# Fitting a nanobody to a Wallemia COX assembly protein

A phenylalanine on one helix of the target, the COX assembly mitochondrial protein from Wallemia, meets both CDR2 and CDR3 of the starting nanobody. CDR1 lies against a more charged patch. All structures and binding outcomes here are computed predictions, not measurements.

Target sequence: MRILSRREDEEIVKQHKQLGLQHCHHLVQQFAECTTNRTISVLWACRKPHKELNSCLAQFNSEEALDAAKEEYLKKRDF

Starting nanobody: QVQLVESGGGLVQAGGSLRLSCAASGRTYSINTMGWFRRAPGKEREFVATIILQLGRTFYTDSVKGRFTISRDHAKNTVSLQMNSLRPEDTAVYYCAAGTSFLGFGLEEDYDYWGQGTRVTVSA

Here is the predicted structure of the unmutated complex.
Amino acid sequence: MRILSRREDEEIVKQHKQLGLQHCHHLVQQFAECTTNRTISVLWACRKPHKELNSCLAQFNSEEALDAAKEEYLKKRDF
Amino acid sequence: QVQLVESGGGLVQAGGSLRLSCAASGRTYSINTMGWFRRAPGKEREFVATIILQLGRTFYTDSVKGRFTISRDHAKNTVSLQMNSLRPEDTAVYYCAAGTSFLGFGLEEDYDYWGQGTRVTVSA
């Protein structure tokens, strides 16, 4: 059964990923600070901030999280 | 579930330019990072450039910084690598990579999907 338009699908994904950045903003700042003025040393010096930020954002950016966001939208739209 | 297709490789003289493209298809909404690696004859595959799609942040290996530019096409999950001031040591097979990890760096383990590669040959 087709439920979302292409435009609705794209907008939900965009908005949900943006919520992830807001929720994880302190970790984004930590990562940005670690990578500033670094090149090759980013590969080892920033691994911990990288892992922490990636884990935080996975709650929003994973396929499962995005699919759940679409289902929630459909419930509200259809009633 | 994601397929990556590279294009744009070829033969070019030293000092010349090439632009590589990589188009992603399939379940692309879960892709958060895309990048380029290369394998020169007789060497291991090495990191070239990456872009974190939501942040627009880019990272380059030192030997290409200032000469290569990674960018994304706003309309689709397509990335390009503009390679300027090419040198014979840039001769390699270039691979596009994509990851569901938000923060792909220069480690191959950060990427879940790989293209088949496109050959770039830079003649002296």

Numbering runs sequentially along each chain, not by an antibody scheme. Mutated residues always belong to the binder, and the residues they touch belong to the target. Each mutant is built from and compared with the working design, the best so far, and its mutations carry forward only where stated.

## CDR3, CDR1 and the helices they face

Glycine 104 lightly brushes the target's His50, and leucine 107 grazes Leu43 and Arg47. Is the mutant with glycine 104 to asparagine and leucine 107 to isoleucine a poorer binder than the working design?

Result: Yes, it is predicted to be poorer. It has no reliable bound position, so contacts cannot explain the loss.

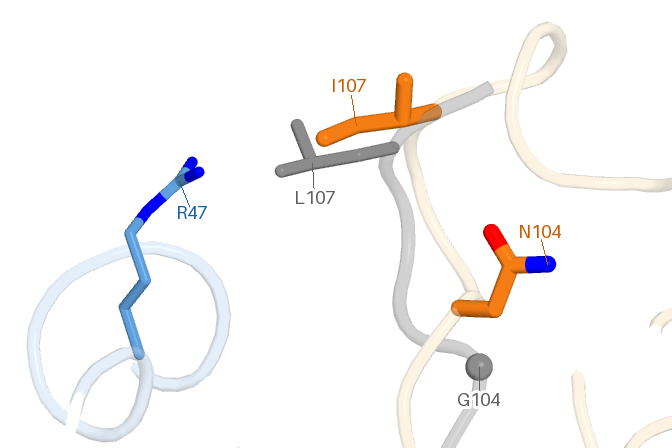
Leucine 107 to isoleucine and glycine 104 to asparagine near Arg47, with old side chains gray, new ones orange and target residues blue. Only one of the repeated predictions is pictured each time, with dashes for its possible hydrogen bonds; the discussion ignores those that don't recur across predictions.

Serine 101 hydrogen bonds to the target's Asn54, while aspartate 110 has no lasting partner. Would the nanobody bind better or worse after serine 101 to glycine and aspartate 110 to phenylalanine?

Result: Worse, the prediction suggests. Its placement is uncertain. Glycine may loosen the loop, but either mutation could be responsible.

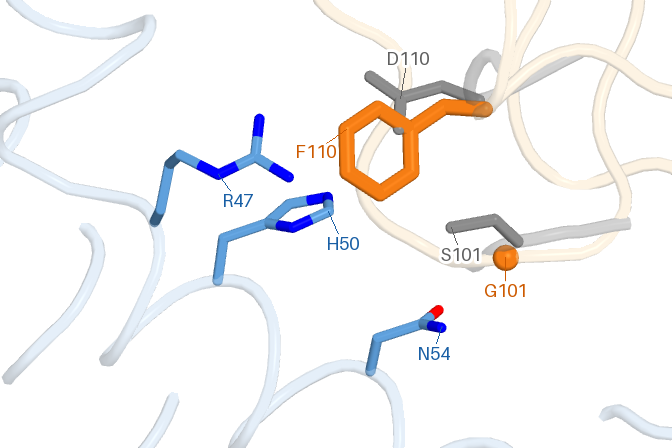
Serine 101 to glycine and aspartate 110 to phenylalanine, laid onto the earlier pose near target Arg47, His50 and Asn54.

Arginine 27 in CDR1 forms a salt bridge with Glu63, and glycine 104 skims His50. Does arginine 27 to tyrosine, with glycine 104 to threonine, render the nanobody less effective at binding?

Result: No, it is expected to be equally effective. Tyr27 hydrogen bonds to Asp9 and Lys70, while Thr104 still only skims His50. The binder's Tyr29 loses contacts with Glu63, Leu66 and Asp67 but reaches Glu10, so gains and losses may cancel.

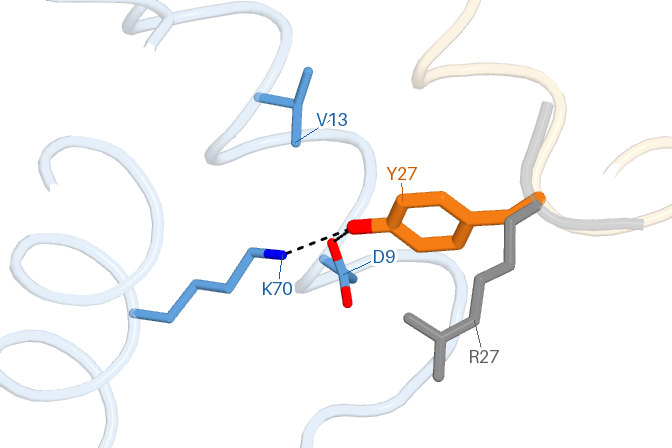
Arginine 27 to tyrosine near target Asp9, Val13 and Lys70, with the old binder laid onto the new pose.

Asparagine 32 in CDR1 hydrogen bonds to Lys17 and Asn61, and leucine 103 in CDR3 nestles against Phe31, His50 and Leu53. Consider asparagine 32 to leucine with leucine 103 to threonine. Does the pair raise, lower or preserve binding?

Result: It lowers predicted binding. No dependable pose emerges. Leucine cannot make asparagine's side-chain hydrogen bonds, and threonine offers less nonpolar surface than leucine, so both may contribute.

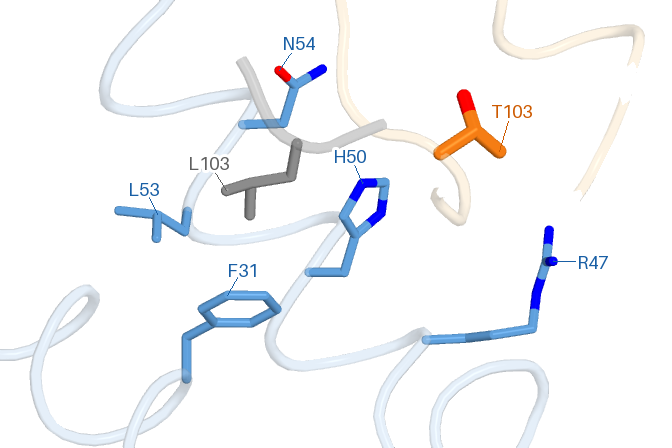
Leucine 103 to threonine, laid onto the earlier pose near target Phe31, His50 and Leu53.

Leucine 103 shares Phe31 and His50 with phenylalanine 105, which also touches Val42. Is the mutant with leucine 103 to isoleucine and phenylalanine 105 to leucine a poorer binder?

Result: No, it is predicted to be better, and it becomes the working design. Ile103 keeps the old contacts and adds packing and a backbone hydrogen bond with Asn54, which loses its bond to the binder's Ser101. Leu105 retains Val42 and His50 but leaves Phe31. The reshaped loop may sit more snugly, though neither mutation can be credited alone.

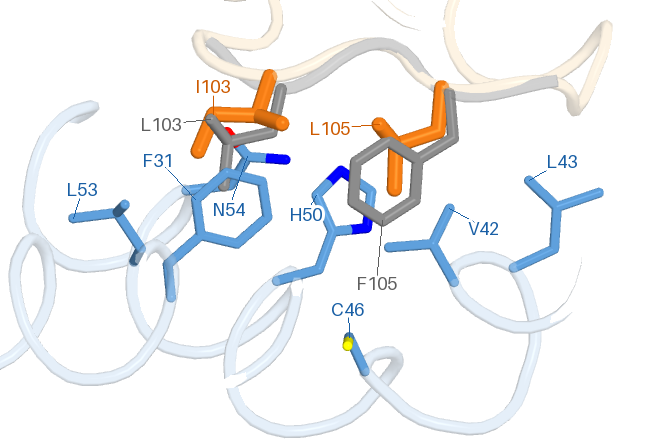
Leucine 103 to isoleucine and phenylalanine 105 to leucine near target Phe31, Val42, His50 and Asn54.

Phenylalanine 102 rests against Leu57 and Asn61, and its backbone hydrogen bonds to Asn54. Would the nanobody bind better or worse after phenylalanine 102 to alanine?

Result: Far better, by prediction, and the mutation joins the working design. Ala102 keeps the backbone bond and the Leu57 contact, while the binder's Asn32 now settles against Asn61. The bulky ring probably crowds this spot.

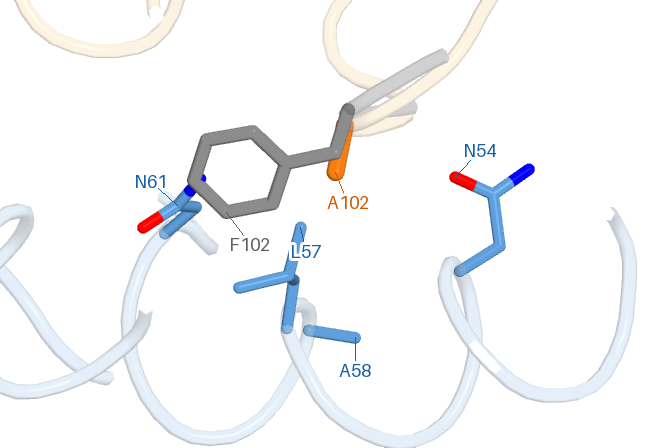
Phenylalanine 102 to alanine near target Asn54, Leu57 and Asn61.

## CDR1 and the charged patch

Arginine 27 now forms salt bridges with Glu63 and Asp67. Tyrosine 29 hydrogen bonds to both and lies against Val13 and Leu66. Does arginine 27 to serine, with tyrosine 29 to phenylalanine, make binding less effective?

Result: Yes, less effective as modelled. Ser27 has no stable partner, and Phe29 keeps most of the packing but lacks the hydroxyl for those hydrogen bonds. The likely cost is giving up polar contacts without the replacements that Tyr27 offers.

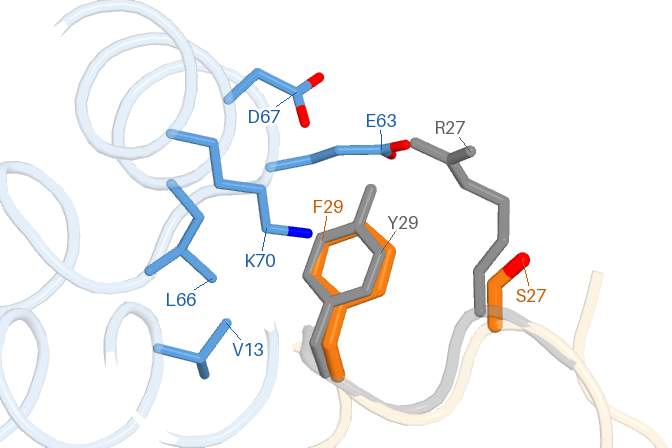
Tyrosine 29 to phenylalanine and arginine 27 to serine near target Val13, Glu63, Leu66 and Asp67.

Isoleucine 31 only grazes Lys17. Consider isoleucine 31 to valine. Does it raise, lower or preserve binding?

Result: It preserves predicted binding. Val31 grazes Lys17 too, suggesting that the extra carbon does little at the interface.

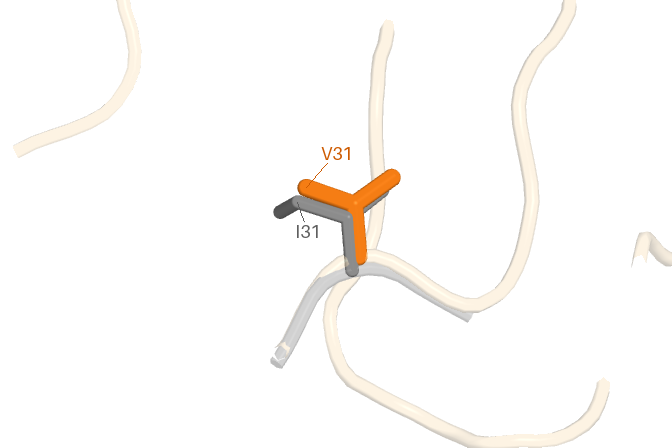
Isoleucine 31 to valine, with no target residue close enough to draw.

## The surface between target Phe31 and Asn61

Isoleucine 103 fits against Phe31, His50, Leu53 and Asn54, while glycine 106 just reaches Leu43. Is the mutant with isoleucine 103 to proline and glycine 106 to serine a poorer binder?

Result: Yes, it is predicted to be much poorer. Pro103 keeps the backbone bonds to His50 and Asn54 but packs only against Leu57, and Ser106 leans on Leu43. The binder's Tyr29 and Ser30 also let go of Glu63. Lost packing at 103 is a plausible cause, though not an isolated one.

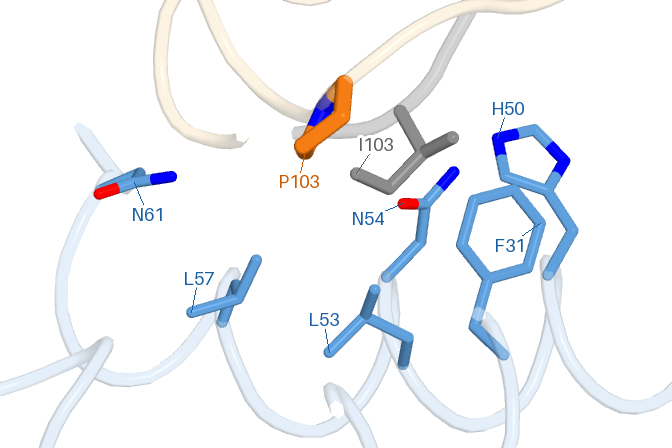
Isoleucine 103 to proline near target Phe31, His50, Leu53, Asn54 and Leu57.

Asparagine 32 hydrogen bonds to Lys17 and touches Asn61, and isoleucine 52 in CDR2 rests on Phe31. Would binding be better or worse after asparagine 32 to phenylalanine and isoleucine 52 to threonine?

Result: Far worse, according to the prediction. Phe32 touches Lys17 and Asn61 without hydrogen bonding, Thr52 loses Phe31, and the binder's Gln54 stops packing against Lys17. Each mutation may mismatch its site, one removing a polar group and the other nonpolar surface.

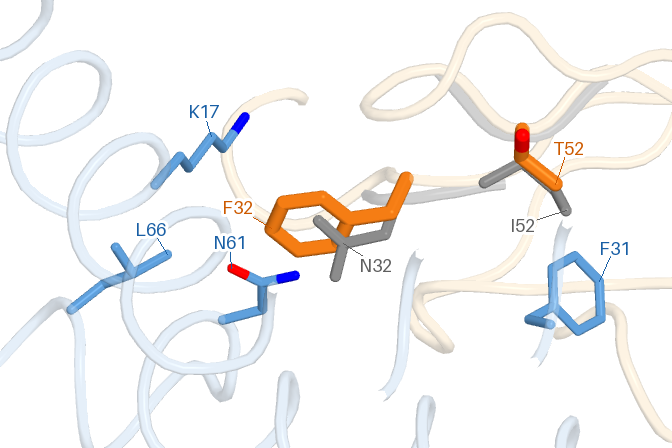
Asparagine 32 to phenylalanine and isoleucine 52 to threonine near target Lys17, Phe31 and Asn61.

In CDR2, arginine 57 hydrogen bonds to Thr35, and phenylalanine 59 covers Phe31, Thr35 and Val42. Does arginine 57 to glycine, with phenylalanine 59 to valine, render the binder less effective?

Result: Yes, it is expected to be far less effective. Neither new residue holds a contact with the target, presumably because both are too short to reach.

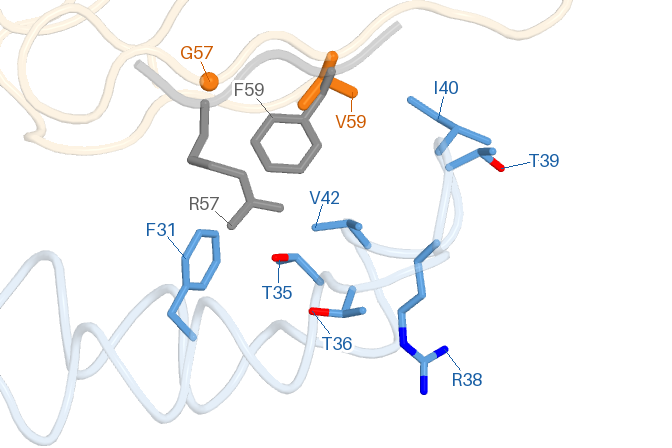
Phenylalanine 59 to valine and arginine 57 to glycine near target Phe31, Thr35 and Val42.

Asparagine 32 links Lys17 and Asn61. Consider asparagine 32 to tyrosine on its own. Does it raise, lower or preserve binding?

Result: It greatly lowers predicted binding. Tyr32 touches Lys17, Leu21 and Asn61, and hydrogen bonds to Asn61 instead of Lys17. The binder's Arg27 leaves Glu63 and Asp67 for Asp9, and its Tyr29 loses a backbone bond to Lys17. The larger ring seems to gain contacts by disturbing the rest of CDR1.

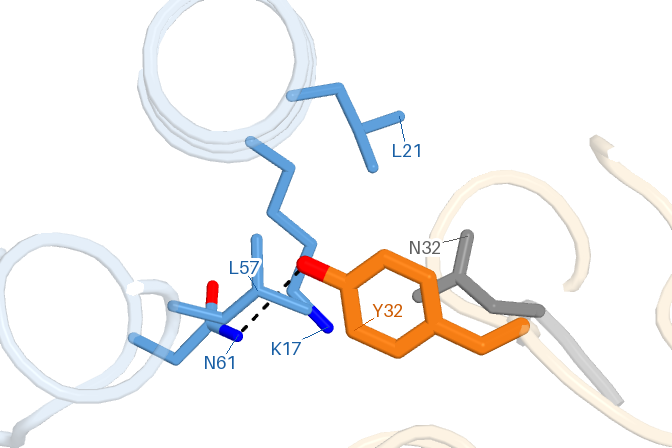
Asparagine 32 to tyrosine near target Lys17, Leu21 and Asn61, with the old binder laid onto the new pose.

Leucine 55 in CDR2 brushes Leu21 and Val28, while isoleucine 103 sits among Phe31, His50, Leu53 and Asn54. Is the mutant with leucine 55 to valine and isoleucine 103 to threonine a poorer binder?

Result: Yes, far poorer as computed. Val55 brushes only Leu21. Thr103 keeps Phe31 and Leu53 but exchanges packing against His50 and Asn54 for extra hydrogen bonds to them. These may not repay the cost of burying a hydroxyl, although Val55 could also contribute.

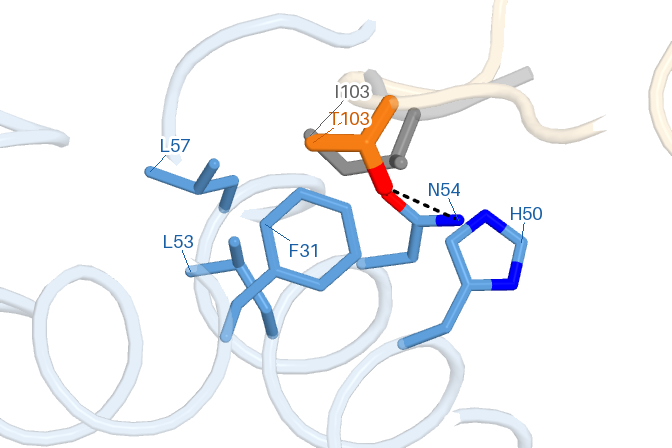
Isoleucine 103 to threonine near target Phe31, His50, Leu53 and Asn54.

Leucine 107 now lies against Leu43, and asparagine 32 still spans Lys17 and Asn61. Would the nanobody bind better or worse after asparagine 32 to tyrosine and leucine 107 to asparagine?

Result: Much worse, in the prediction. The pose shifts, Asn107 loses Leu43, and Tyr32 makes the same contacts as before. The binder's Arg27 again moves to Asp9, now close to the like charge of Lys70. Tyrosine alone brings a large predicted loss, so the role of Asn107 is unclear.

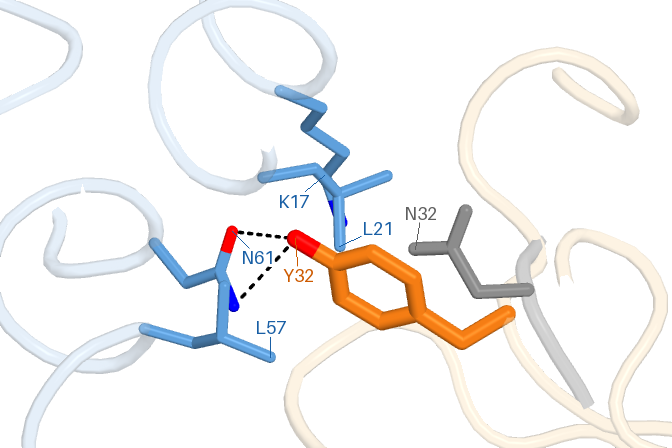
Asparagine 32 to tyrosine beside target Lys17, Leu21, Leu57 and Asn61, with the old binder laid onto the new pose.

## The target's stretch from Thr35 to Asn54

Arginine 57 hydrogen bonds to Thr35. Does arginine 57 to lysine make binding less effective?

Result: No, it is predicted to be equally effective. Lys57 only skims Thr35 and Thr36, so the hydrogen bond appears dispensable, at least while a long, positive side chain remains.

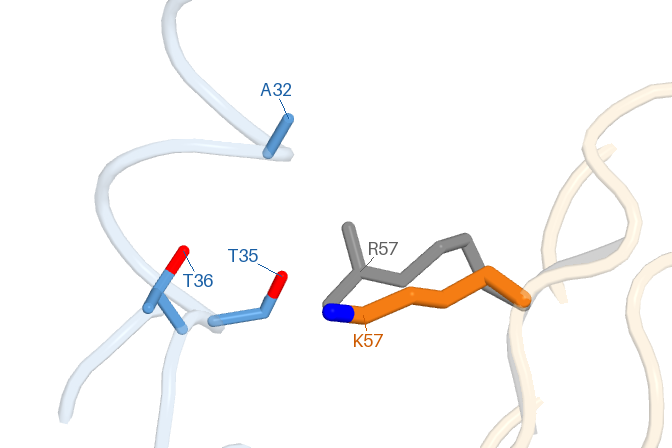
Arginine 57 to lysine near target Ala32, Thr35 and Thr36.

Glycine 106 hardly reaches Leu43, and aspartate 110 has no regular partner. Consider glycine 106 to histidine with aspartate 110 to glutamate. Does the pair raise, lower or preserve binding?

Result: It raises predicted binding, and both mutations enter the working design. His106 rests on Ile40, and Glu110 brushes His50. The binder's Phe59 and Leu105 leave Val42, with Phe59 gaining Leu43. Covering the nonpolar Ile40 may explain the gain, but the mutations are not tested apart.

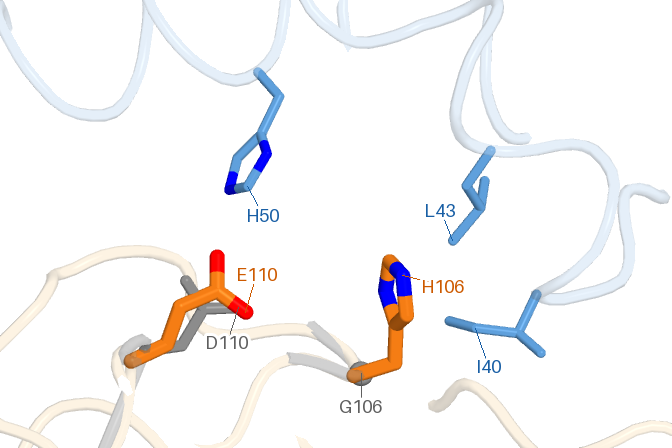
Glycine 106 to histidine and aspartate 110 to glutamate near target Ile40, Leu43 and His50.

Serine 101 now only grazes Asn54, while isoleucine 103 lies against Phe31, His50, Leu53 and Asn54. Is the mutant with serine 101 to tyrosine and isoleucine 103 to aspartate a poorer binder?

Result: Yes, it is expected to be far poorer. It cannot be placed reliably, so any reason is conjecture: aspartate would put a charge against nonpolar residues, and tyrosine may crowd the loop.

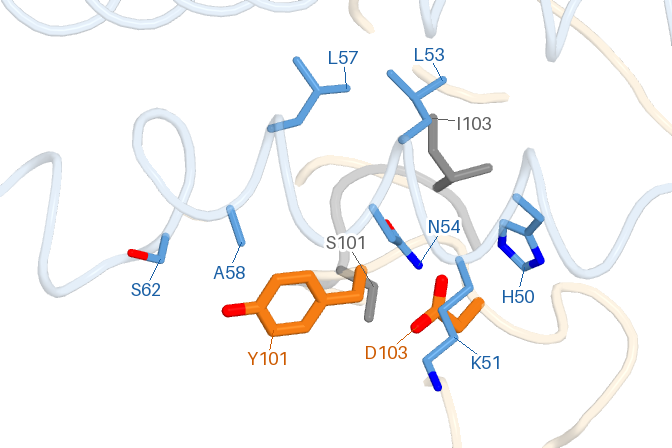
Isoleucine 103 to aspartate and serine 101 to tyrosine, laid onto the earlier pose near target His50, Leu53, Asn54 and Leu57.

Phenylalanine 59 touches Thr35 and Leu43 and shares Phe31 with isoleucine 103. Would binding be better or worse after phenylalanine 59 to tyrosine and isoleucine 103 to threonine?

Result: Far worse, as modelled. There is no trustworthy pose to inspect. Both mutations add a hydroxyl near a largely nonpolar patch, and every mutant containing Thr103 fares badly, though always alongside another mutation.

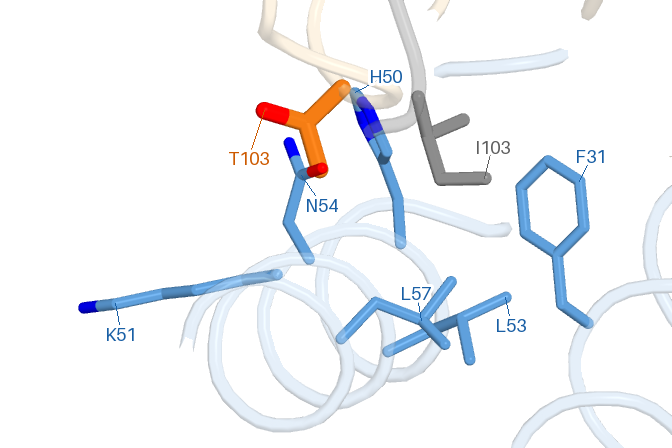
Isoleucine 103 to threonine, laid onto the earlier pose near target Phe31, His50, Leu53 and Asn54.

## The whole interface

The best design carries phenylalanine 102 to alanine, leucine 103 to isoleucine, phenylalanine 105 to leucine, glycine 106 to histidine and aspartate 110 to glutamate, all in CDR3. It is predicted to bind far better than the starting nanobody, with a confidently modelled interface.

Final sequence: QVQLVESGGGLVQAGGSLRLSCAASGRTYSINTMGWFRRAPGKEREFVATIILQLGRTFYTDSVKGRFTISRDHAKNTVSLQMNSLRPEDTAVYYCAAGTSAIGLHLEEEYDYWGQGTRVTVSA

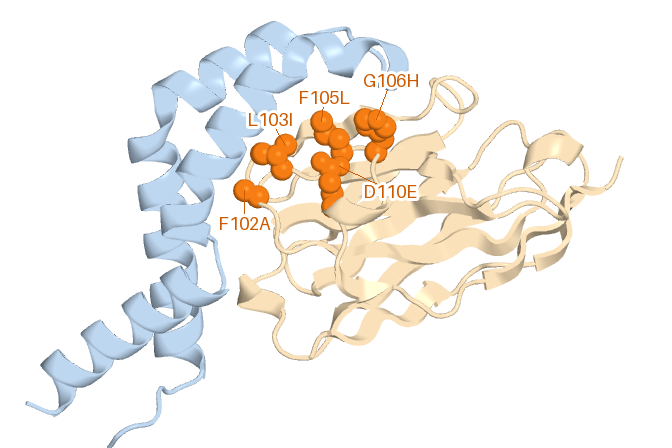
The final complex, with the target pale blue, the binder pale orange and side chains that differ from the start as orange spheres.

What does this target want from a binder? The predictions favor nonpolar cover for its Phe31, supplied by the binder's Ile52, Phe59 and Ile103, alongside CDR3 backbone hydrogen bonds to its His50 and Asn54. The clearest single preference is for small alanine over phenylalanine at binder position 102. Leu105 against His50 and His106 against Ile40 belong to favored pairs of mutations. In CDR1, the predictions favor a compact, polar Asn32 between the target's Lys17 and Asn61, with Arg27 and Tyr29 engaging the acidic Glu63 and Asp67.

Conservative changes at binder positions 31 and 57 appear neutral. The predictions disfavor an aromatic ring at 32 and, on the evidence of paired mutations, a polar residue or proline at 103, shortening 57 and 59 together, or stripping CDR1 of polar contacts without replacing them.